# Designing a nanobody against a Psychrobacter tetratricopeptide repeat protein

How can a binder cover exposed hydrophobic side chains while satisfying the charged and polar groups around them? The target, a tetratricopeptide repeat protein from Psychrobacter, poses this problem across its helices and loops. All structures and binding outcomes here are computed, and none was measured.

Target sequence: MTLLITSLIRKTTLFLAAATLSVSAMASDFNQVQREANQGNAIAQAMFGVMYDLSKGVPQDYTKAAVWYEKAANQGLAKSQYNLGVMYANGEGVRQNTATAKEWFGKACDNGNQGGCDTYRKLNQR

Starting nanobody: QVQLVESGGGLVQAGGSLRLSCAASGSSVSVNNMGWYRQAPGKQRELVAAITKYGDILYADSVKGRFTLSRDNAKNTVYLQMNSLKPEDTAVYYCNVEAGGRYWGQGTQVTVSS

Structure prediction before any mutation:
């Protein structure tokens, strides 16, 4: 009990201590973004992904970042399609998959993201 | 070996400006998450501004509109322009890069006097 609960509490407290200073000042910002993301707002979903990526208001978690980027990417947000493409290319938060990465970069390009276009082109030259 | 060298800290009057620099070696600023954190005496280290390897930038609410993070890939350097400084901004400022692990600089002191 004590070891497991103390370890879980210490991990949560450590992440929440860093995020608690941000969370106290940003409690409404994080909660507002979370609420809007859960309601399906694509920009909020992308922002929530970035918050997990950079540990703003939450402990860093690339797996959760990828989940939220994917939600926004599925709604056509080009920047999130690009971010997700990079995550698949590198296996960050997801299992590495170059074919999936190329598909996301292509979608990002179709939706106006130049980084997606440049990366898609490079992957096609191989 | 990844190394980060912060510079640009110092003593400044409230309302003044400073520009912090973080020169990286052994890792590229263009392909890694990078950021600025600060720690005041007796407080936890907190995020000030950070940029994802994808180019997304986030700021702490307390500095938004006053601080600007920028990246110079040619110089492999990240900057933090700090305007309208307040005594509450007094802290040691640390640069950070995520390059297969989290790497920190030694920090640069920023002191804002009334």
């Amino acid at each position: 009990m004590t070891l497991l609960i103390t370890s879980l509490i210490r991990k949560t407290t450590l992440f929440l201590a860093a995020a608690t200073l941000s969370v106290s000042a940003m409690a409404s910002d994080f909660n507002q973004v979370q609420r809007e993301a859960n309601q399906g707002n694509a920009i909020a979903q992308a922002m929530f992904g970035v918050m997990y990526d950079l540990s703003k208001g939450v402990p860093q978690d690339y797996t959760k970042a990828a989940v939220w980027y994917e939600k926004a990417a599925n709604q056509g947000l080009a920047k999130s399609q690009y971010n997700l493409g990079v995550m698949y290319a590198n296996g960050e938060g997801v299992r590495q998959n170059t074919a999936t990465a190329k598909e996301w970069f292509g979608k990002a390009c179709d939706n106006g993201n130049q980084g997606g276009c440049d990366t898609y082109r490079k992957l096609n030259q191989r | 070996q990844v190394q980060l060298v912060e510079s640009g800290g110092g003593l400044v009057q409230a309302g003044g400006s400073l520009r912090l620099s973080c020169a990286a070696s052994g890792s590229s600023v263009s392909v890694n998450n990078m950021g600025w954190y600060r720690q005041a005496p007796g407080k936890q280290r907190e995020l000030v501004a950070a940029i994802t390897k994808y180019g997304d930038i986030l700021y702490a609410d307390s500095v938004k509109g006053r601080f600007t993070l920028s990246r110079d890939n040619a110089k492999n350097t990240v900057y933090l322009q700090m305007n309208s400084l307040k005594p509450e901004d007094t802290a040691v400022y640390y640069c950070n890069v995520e390059a297969g692990g989290r790497y920190w600089g030694q920090g640069t002191q920023v002191t804002v006097s009334s």

Numbering is sequential along each chain, not by an antibody scheme. Initially, the binder's CDR2 loop covers target Val50 and Leu54 and forms salt bridges with target Lys79 and Glu92, while CDR1 and CDR3 add hydrogen bonds. Each step modifies the best design so far, and only improvements carry forward.

1. Is the Y54W, D56V variant predicted to bind less or more avidly than the starting design? Less avidly. Binder Tyr54 lay against target Tyr69, Tyr82 and Val86, while binder Asp56 paired with target Lys79 and hydrogen-bonded to Asn83. Valine cannot replace those polar bonds, though without a reliable pose for the variant, this explanation is an inference.

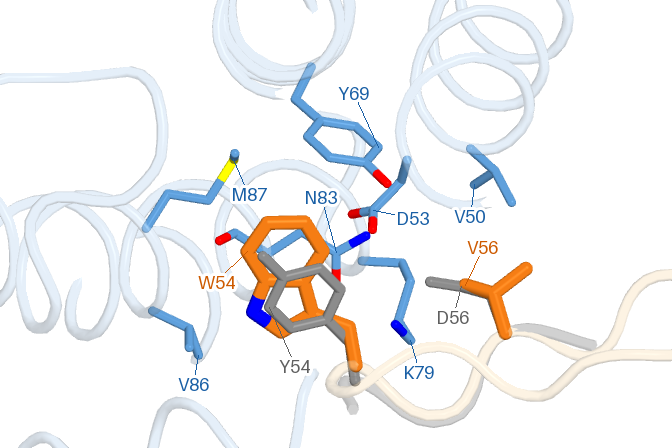
Y54W and D56V overlaid on the earlier pose, with old side chains gray, new ones orange and target residues, including Lys79 and Asn83, blue. Dashes in these pictures mark polar contacts in a single prediction; a bond that most other predictions lack is treated as absent in the text.

2. If we introduce D56T and Y59L, should we expect improvement? No, expect a decline. The variant cannot be placed with confidence. Binder Tyr59 bonded to target Lys56 through backbone, which leucine also offers, so losing the charge of binder Asp56 seems the likelier cost.

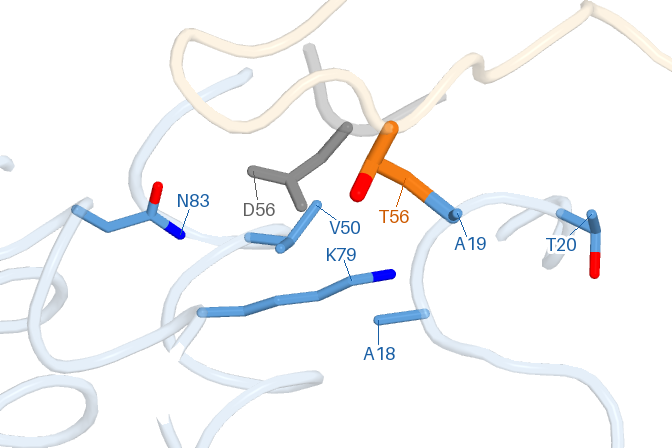
D56T with target Val50, Lys79 and Asn83.

3. Is the binder worse after Y59V and R102E? Yes, it is predicted to bind worse. Binder Arg102, in CDR3, had no lasting contact, and Tyr59 made a backbone bond. No dependable pose emerges, and the old contacts do not explain the decline.

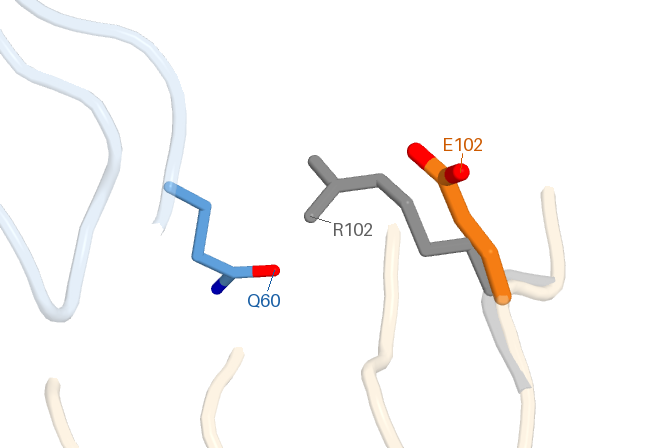
R102E overlaid on the earlier pose, with target Gln60.

4. Does the Y59G, E98D variant bind less or more avidly than the best design so far? More avidly, by prediction, so both changes carry forward. Binder Gly59 keeps the backbone bond to target Lys56. In CDR3, Asp98 hydrogen-bonds to target Gln60, whereas glutamate also reached Tyr62. The pose shifts: binder Tyr37 bonds to the backbone of target Leu54, binder Asp61 forms a salt bridge with target Lys56, and binder Arg102 meets target Gln60. These gains may explain the improvement, but neither change can be credited alone.

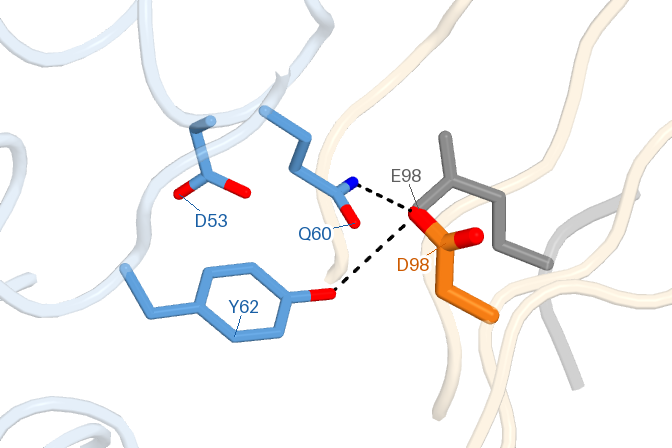
E98D with target Asp53, Gln60 and Tyr62.

5. Should we expect A50F, Y54W and L58V to improve the binder? No, expect a large decline. In CDR2, Ala50 touched target Leu54, Tyr54 lay against target Tyr82, and Leu58 covered target Val50 and Met51. Larger rings may crowd this surface while valine leaves a gap, but the new arrangement is uncertain.

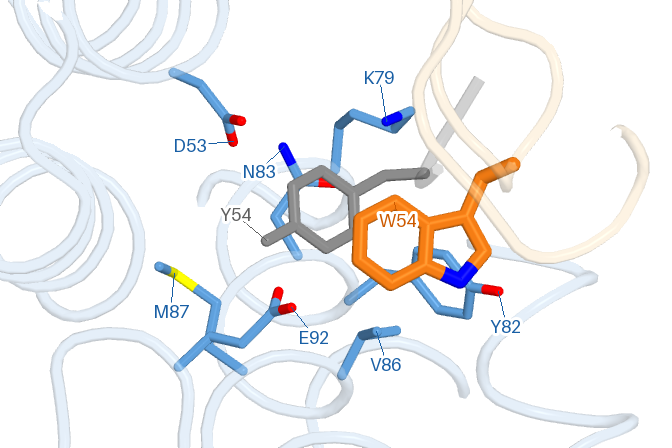
Y54W overlaid on the earlier pose, with target Tyr82 and Val86.

6. Is binding worse after G59E and G100N? No, it is predicted to be better, and both changes stay. Binder Glu59 retains the backbone bond to target Lys56, while CDR3 position 100 has no persistent contact before or after. The pose shifts and framework Leu47 gains contact with target Leu54, so the benefit may be indirect, through better burial of that leucine.

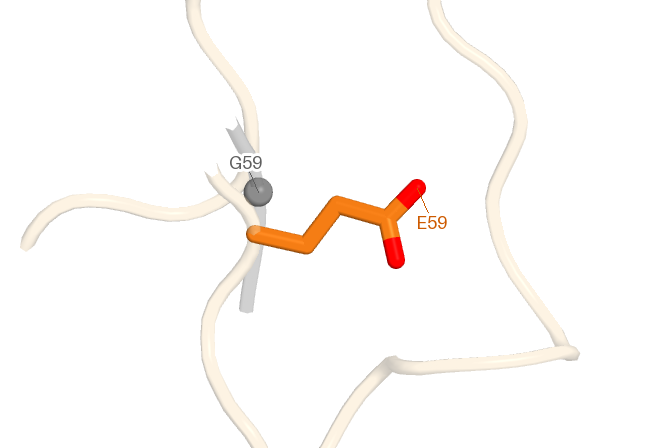
G59E, with no target residue close enough to draw.

7. Should the Y54T, D98E variant bind less or more avidly? Far less avidly, the prediction says. The changes remove the binder ring that lay against target Tyr69 and Tyr82 and lengthen the acid that by now bonded to target Gln60 and Tyr62. No trustworthy pose shows which matters more.

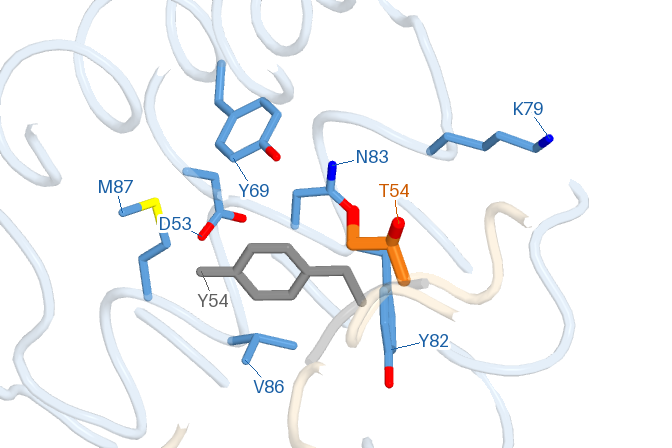
Y54T with target Tyr69, Tyr82 and Asn83.

8. If we introduce Y54T, E59Y and D98E, should we expect improvement? No, expect a steep decline. Restoring binder Tyr59, at the position that bonds to target Lys56, fails to rescue the previous pair of changes, and the placement is again unresolved.

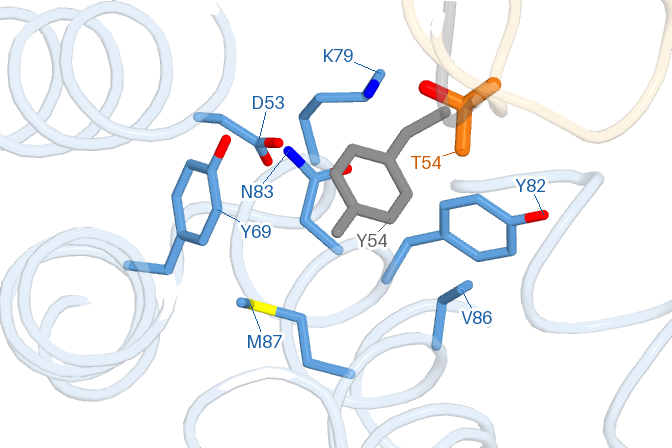
Y54T overlaid on the earlier pose, with target Lys79 and Tyr82.

9. Is the binder worse after T52N and K53T? Yes, predicted binding is far worse. In CDR2, Thr52 rested on target Asp53 and Leu54, and Lys53 paired with target Glu92. Losing that salt bridge is a plausible cost, although the new contacts cannot be assigned.

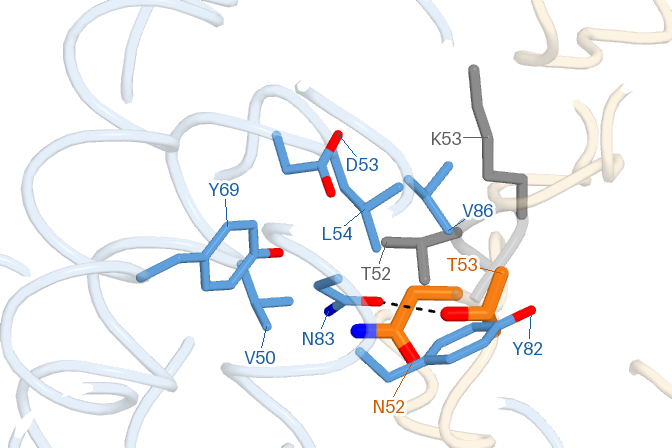
T52N and K53T with target Asp53, Leu54 and Val86.

10. Is the N33W, D56L variant expected to bind less or more avidly? Far less avidly. Binder Asn33, in CDR1, hydrogen-bonded to target Asp53, and binder Asp56 paired with target Lys79. Hydrophobic replacements could leave these target charges without partners, and no convincing pose is found.

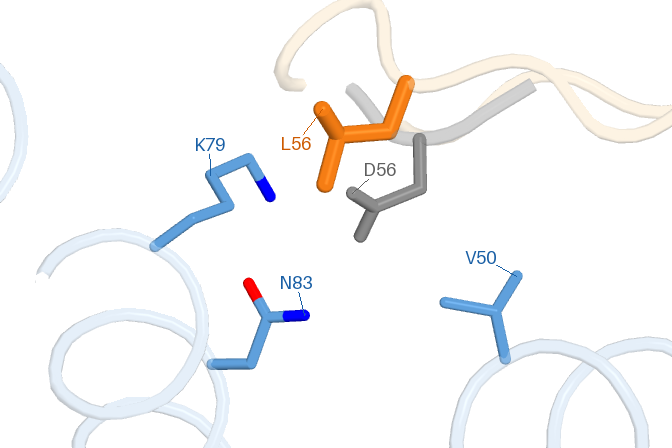
D56L overlaid on the earlier pose, with target Val50, Lys79 and Asn83.

11. Would N33G and R102K improve the binder? No, expect a large decline. Glycine removes the binder side chain that met target Asp53 and Leu54, and lysine may fit target Gln60 less well than arginine's flat end. The structure is too uncertain to confirm either idea.

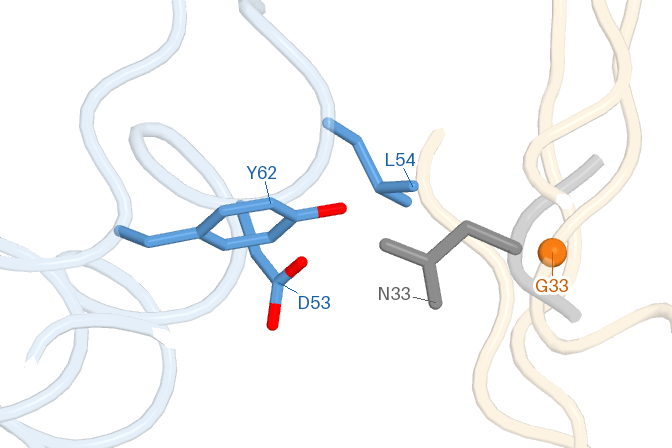
N33G overlaid on the earlier pose, with target Asp53 and Leu54.

12. Is binding worse after D56Y and E59Y? Yes, it is predicted to be far worse. The variant has no settled pose. Binder Tyr59 was accommodated at the start, so suspicion falls on replacing Asp56 with a bulky, neutral ring beside target Lys79.

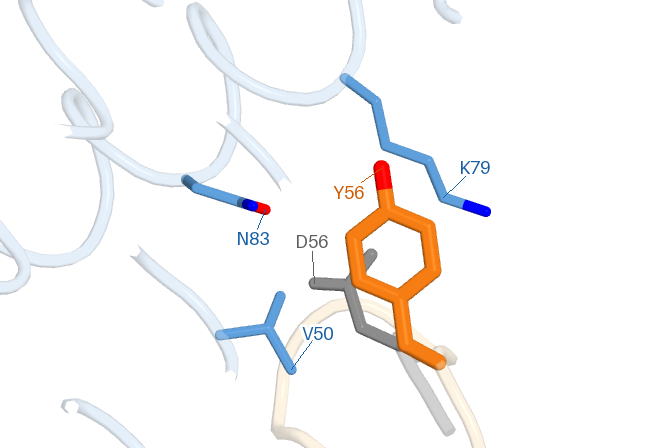
D56Y with target Val50, Lys79 and Asn83.

13. Does the V31S, Y54T, E59Y variant bind less or more avidly? More avidly, as modelled, and it becomes the best design so far. In a shifted pose, binder Thr54 gives up target Tyr69 but keeps Tyr82, Val86 and the backbone bond to Lys79, adding hydrogen bonds to Lys79 and Asn83. Binder Tyr59 keeps its backbone bond, and CDR1 position 31 still makes no steady contact. The gain comes despite binder Thr52 leaving target Asp53, and binder Asp61 and Lys64 nearing like charges on target Asp29 and Lys56. Compared with step 8, this variant has Ser31 and retains Asp98, so either or both may let threonine work.

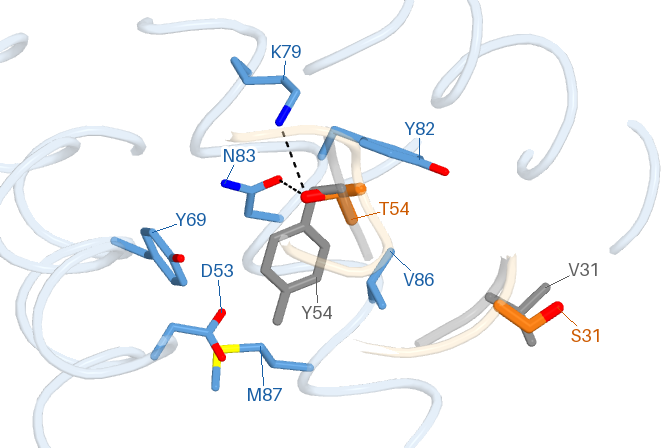
Y54T and V31S with target Lys79, Tyr82, Asn83 and Val86.

14. If we introduce D98E and G101R, should we expect improvement? No, expect a sharp decline. Binder Asp98 bonded to target Gln60 and Tyr62, while Gly101 had no stable contact. Longer side chains might distort CDR3, but there is no reliable structure to check.

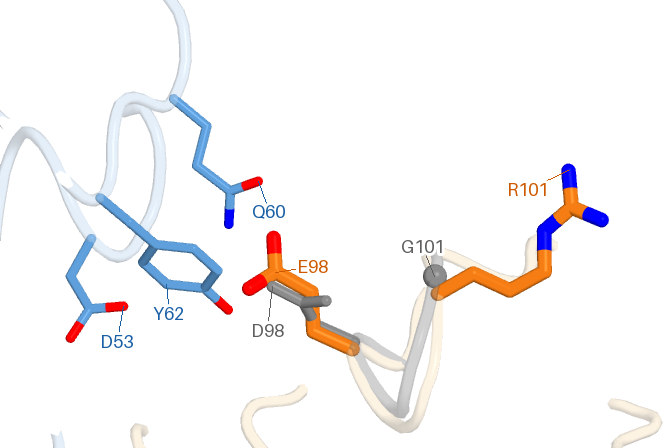
D98E and G101R overlaid on the earlier pose, with target Gln60 and Tyr62.

15. Is the binder worse after M34A, D98E and N100G? Yes, it is predicted to bind worse. Binder Glu98 keeps the bonds to target Gln60 and Tyr62 but approaches target Asp53, which may repel it. Binder positions 34 and 100 have no steady target contact either way, while binder Leu47 loses its hold on target Leu54.

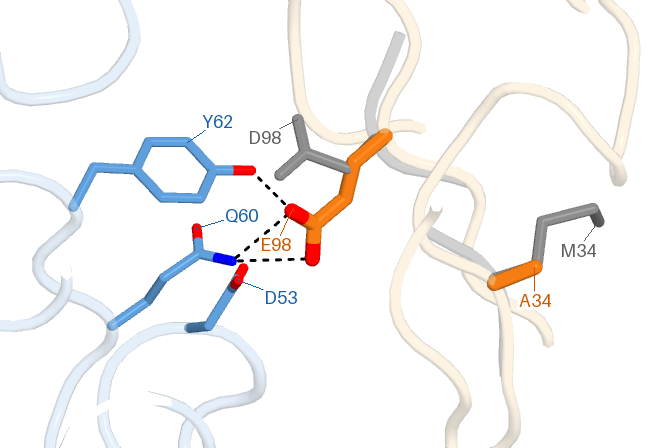
D98E and M34A with target Asp53, Gln60 and Tyr62.

16. Is the D98E, A99R variant predicted to bind less or more avidly? Far less avidly. Binder Glu98 preserves aspartate's hydrogen bonds, and position 99 still does not engage the target. Binder Leu47 and Arg102 lose contact with target Leu54 and Gln60 respectively, which may explain part of the drop.

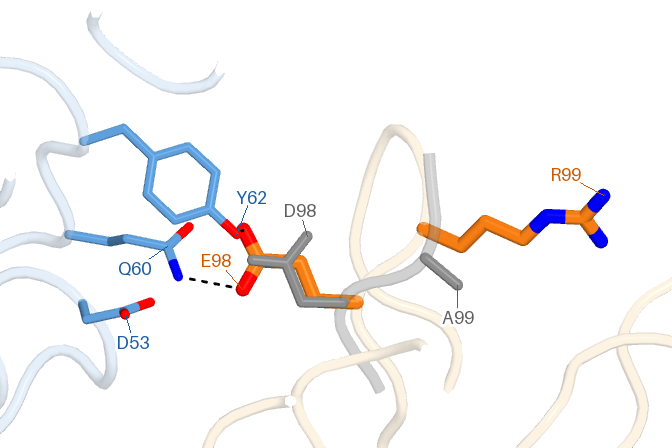
D98E and A99R with target Asp53, Gln60 and Tyr62.

17. Should L58R, D98N and R102E improve the binder? No, expect a large decline. Binder Arg58 brings charge to where leucine covered target Val50, Met51 and Leu54, beside positive Lys56. The other changes alter the binder's partners for target Gln60. Any could contribute, and the pose is undetermined.

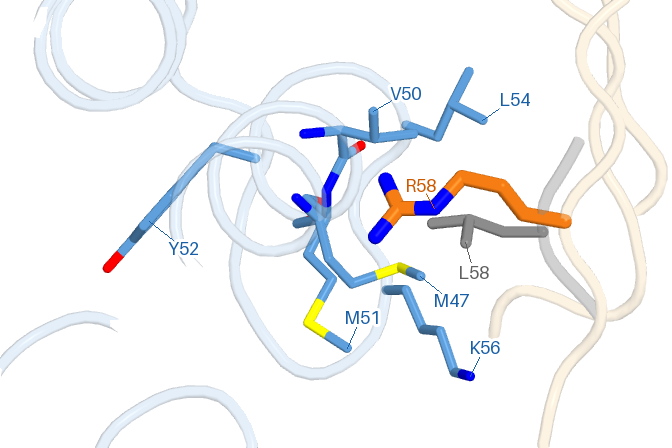
L58R overlaid on the earlier pose, with target Val50, Met51, Leu54 and Lys56.

18. Is binding worse after K53R, D56E and Y59K? Yes, it is expected to be far worse. Binder positions 53 and 56 keep their charges, yet no clear pose results. Their salt bridges to target Glu92 and Lys79 may depend on reach, or binder Lys59 may repel target Lys56.

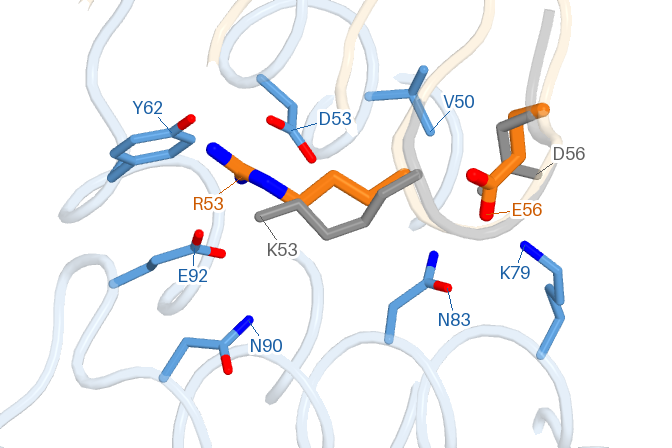
K53R and D56E overlaid on the earlier pose, with target Lys79 and Glu92.

19. Does the N33R, T52M, L58F variant bind less or more avidly? Far less avidly, by prediction. The original binder residues all touched target Leu54, and each replacement is larger. Crowding is a reasonable inference, though the new contacts are unknown.

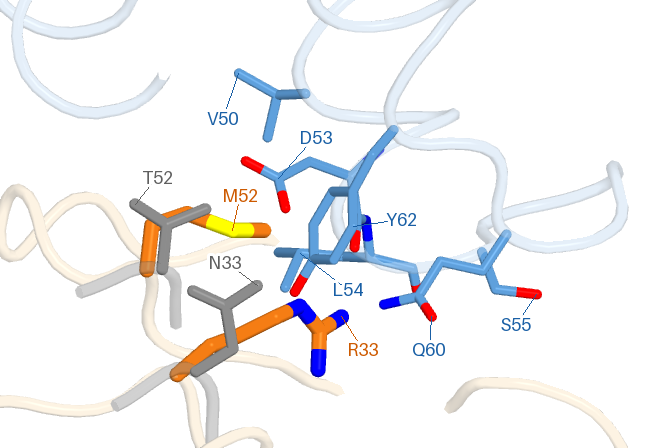
N33R and T52M overlaid on the earlier pose, with target Asp53 and Leu54.

The best design overall comes from step 13 and is predicted to bind far better than the start, with a confidently modelled interface. It carries V31S, Y54T, E98D and G100N, and position 59 has returned to tyrosine.

Final nanobody: QVQLVESGGGLVQAGGSLRLSCAASGSSVSSNNMGWYRQAPGKQRELVAAITKTGDILYADSVKGRFTLSRDNAKNTVYLQMNSLKPEDTAVYYCNVDANGRYWGQGTQVTVSS

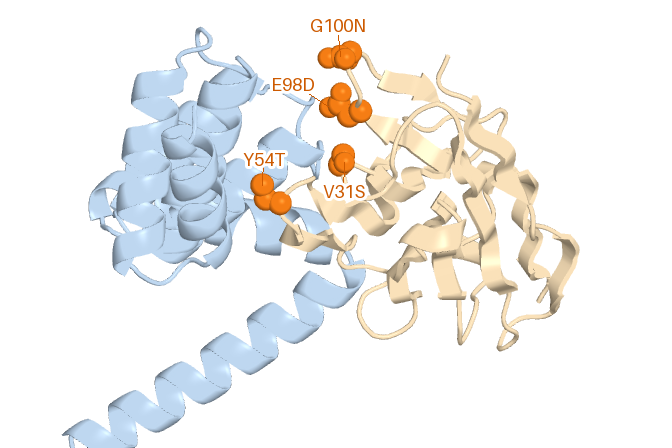
The final complex, with the target pale blue, the binder pale orange and side chains that differ from the start as orange spheres.

What does this target want from a binder? The predictions favor a snug enclosure of target Leu54 by binder Asn33, Leu47, Ala50, Thr52 and Leu58, with binder Tyr37 bonding to its backbone. Around this center they favor matched polar partners: binder Lys53 for target Glu92, binder Asp56 for target Lys79 and Asn83, and the short acid Asp98 for target Gln60 and Tyr62. Binder position 54 can use tyrosine or, in a suitable context, threonine, while position 59 keeps its backbone bond as tyrosine, glycine or glutamate.

The predictions disfavor added bulk or charge around target Leu54, replacing binder Lys53 or Asp56, and lengthening binder Asp98. Because every step combines changes, these preferences are inferred from patterns and are not isolated effects.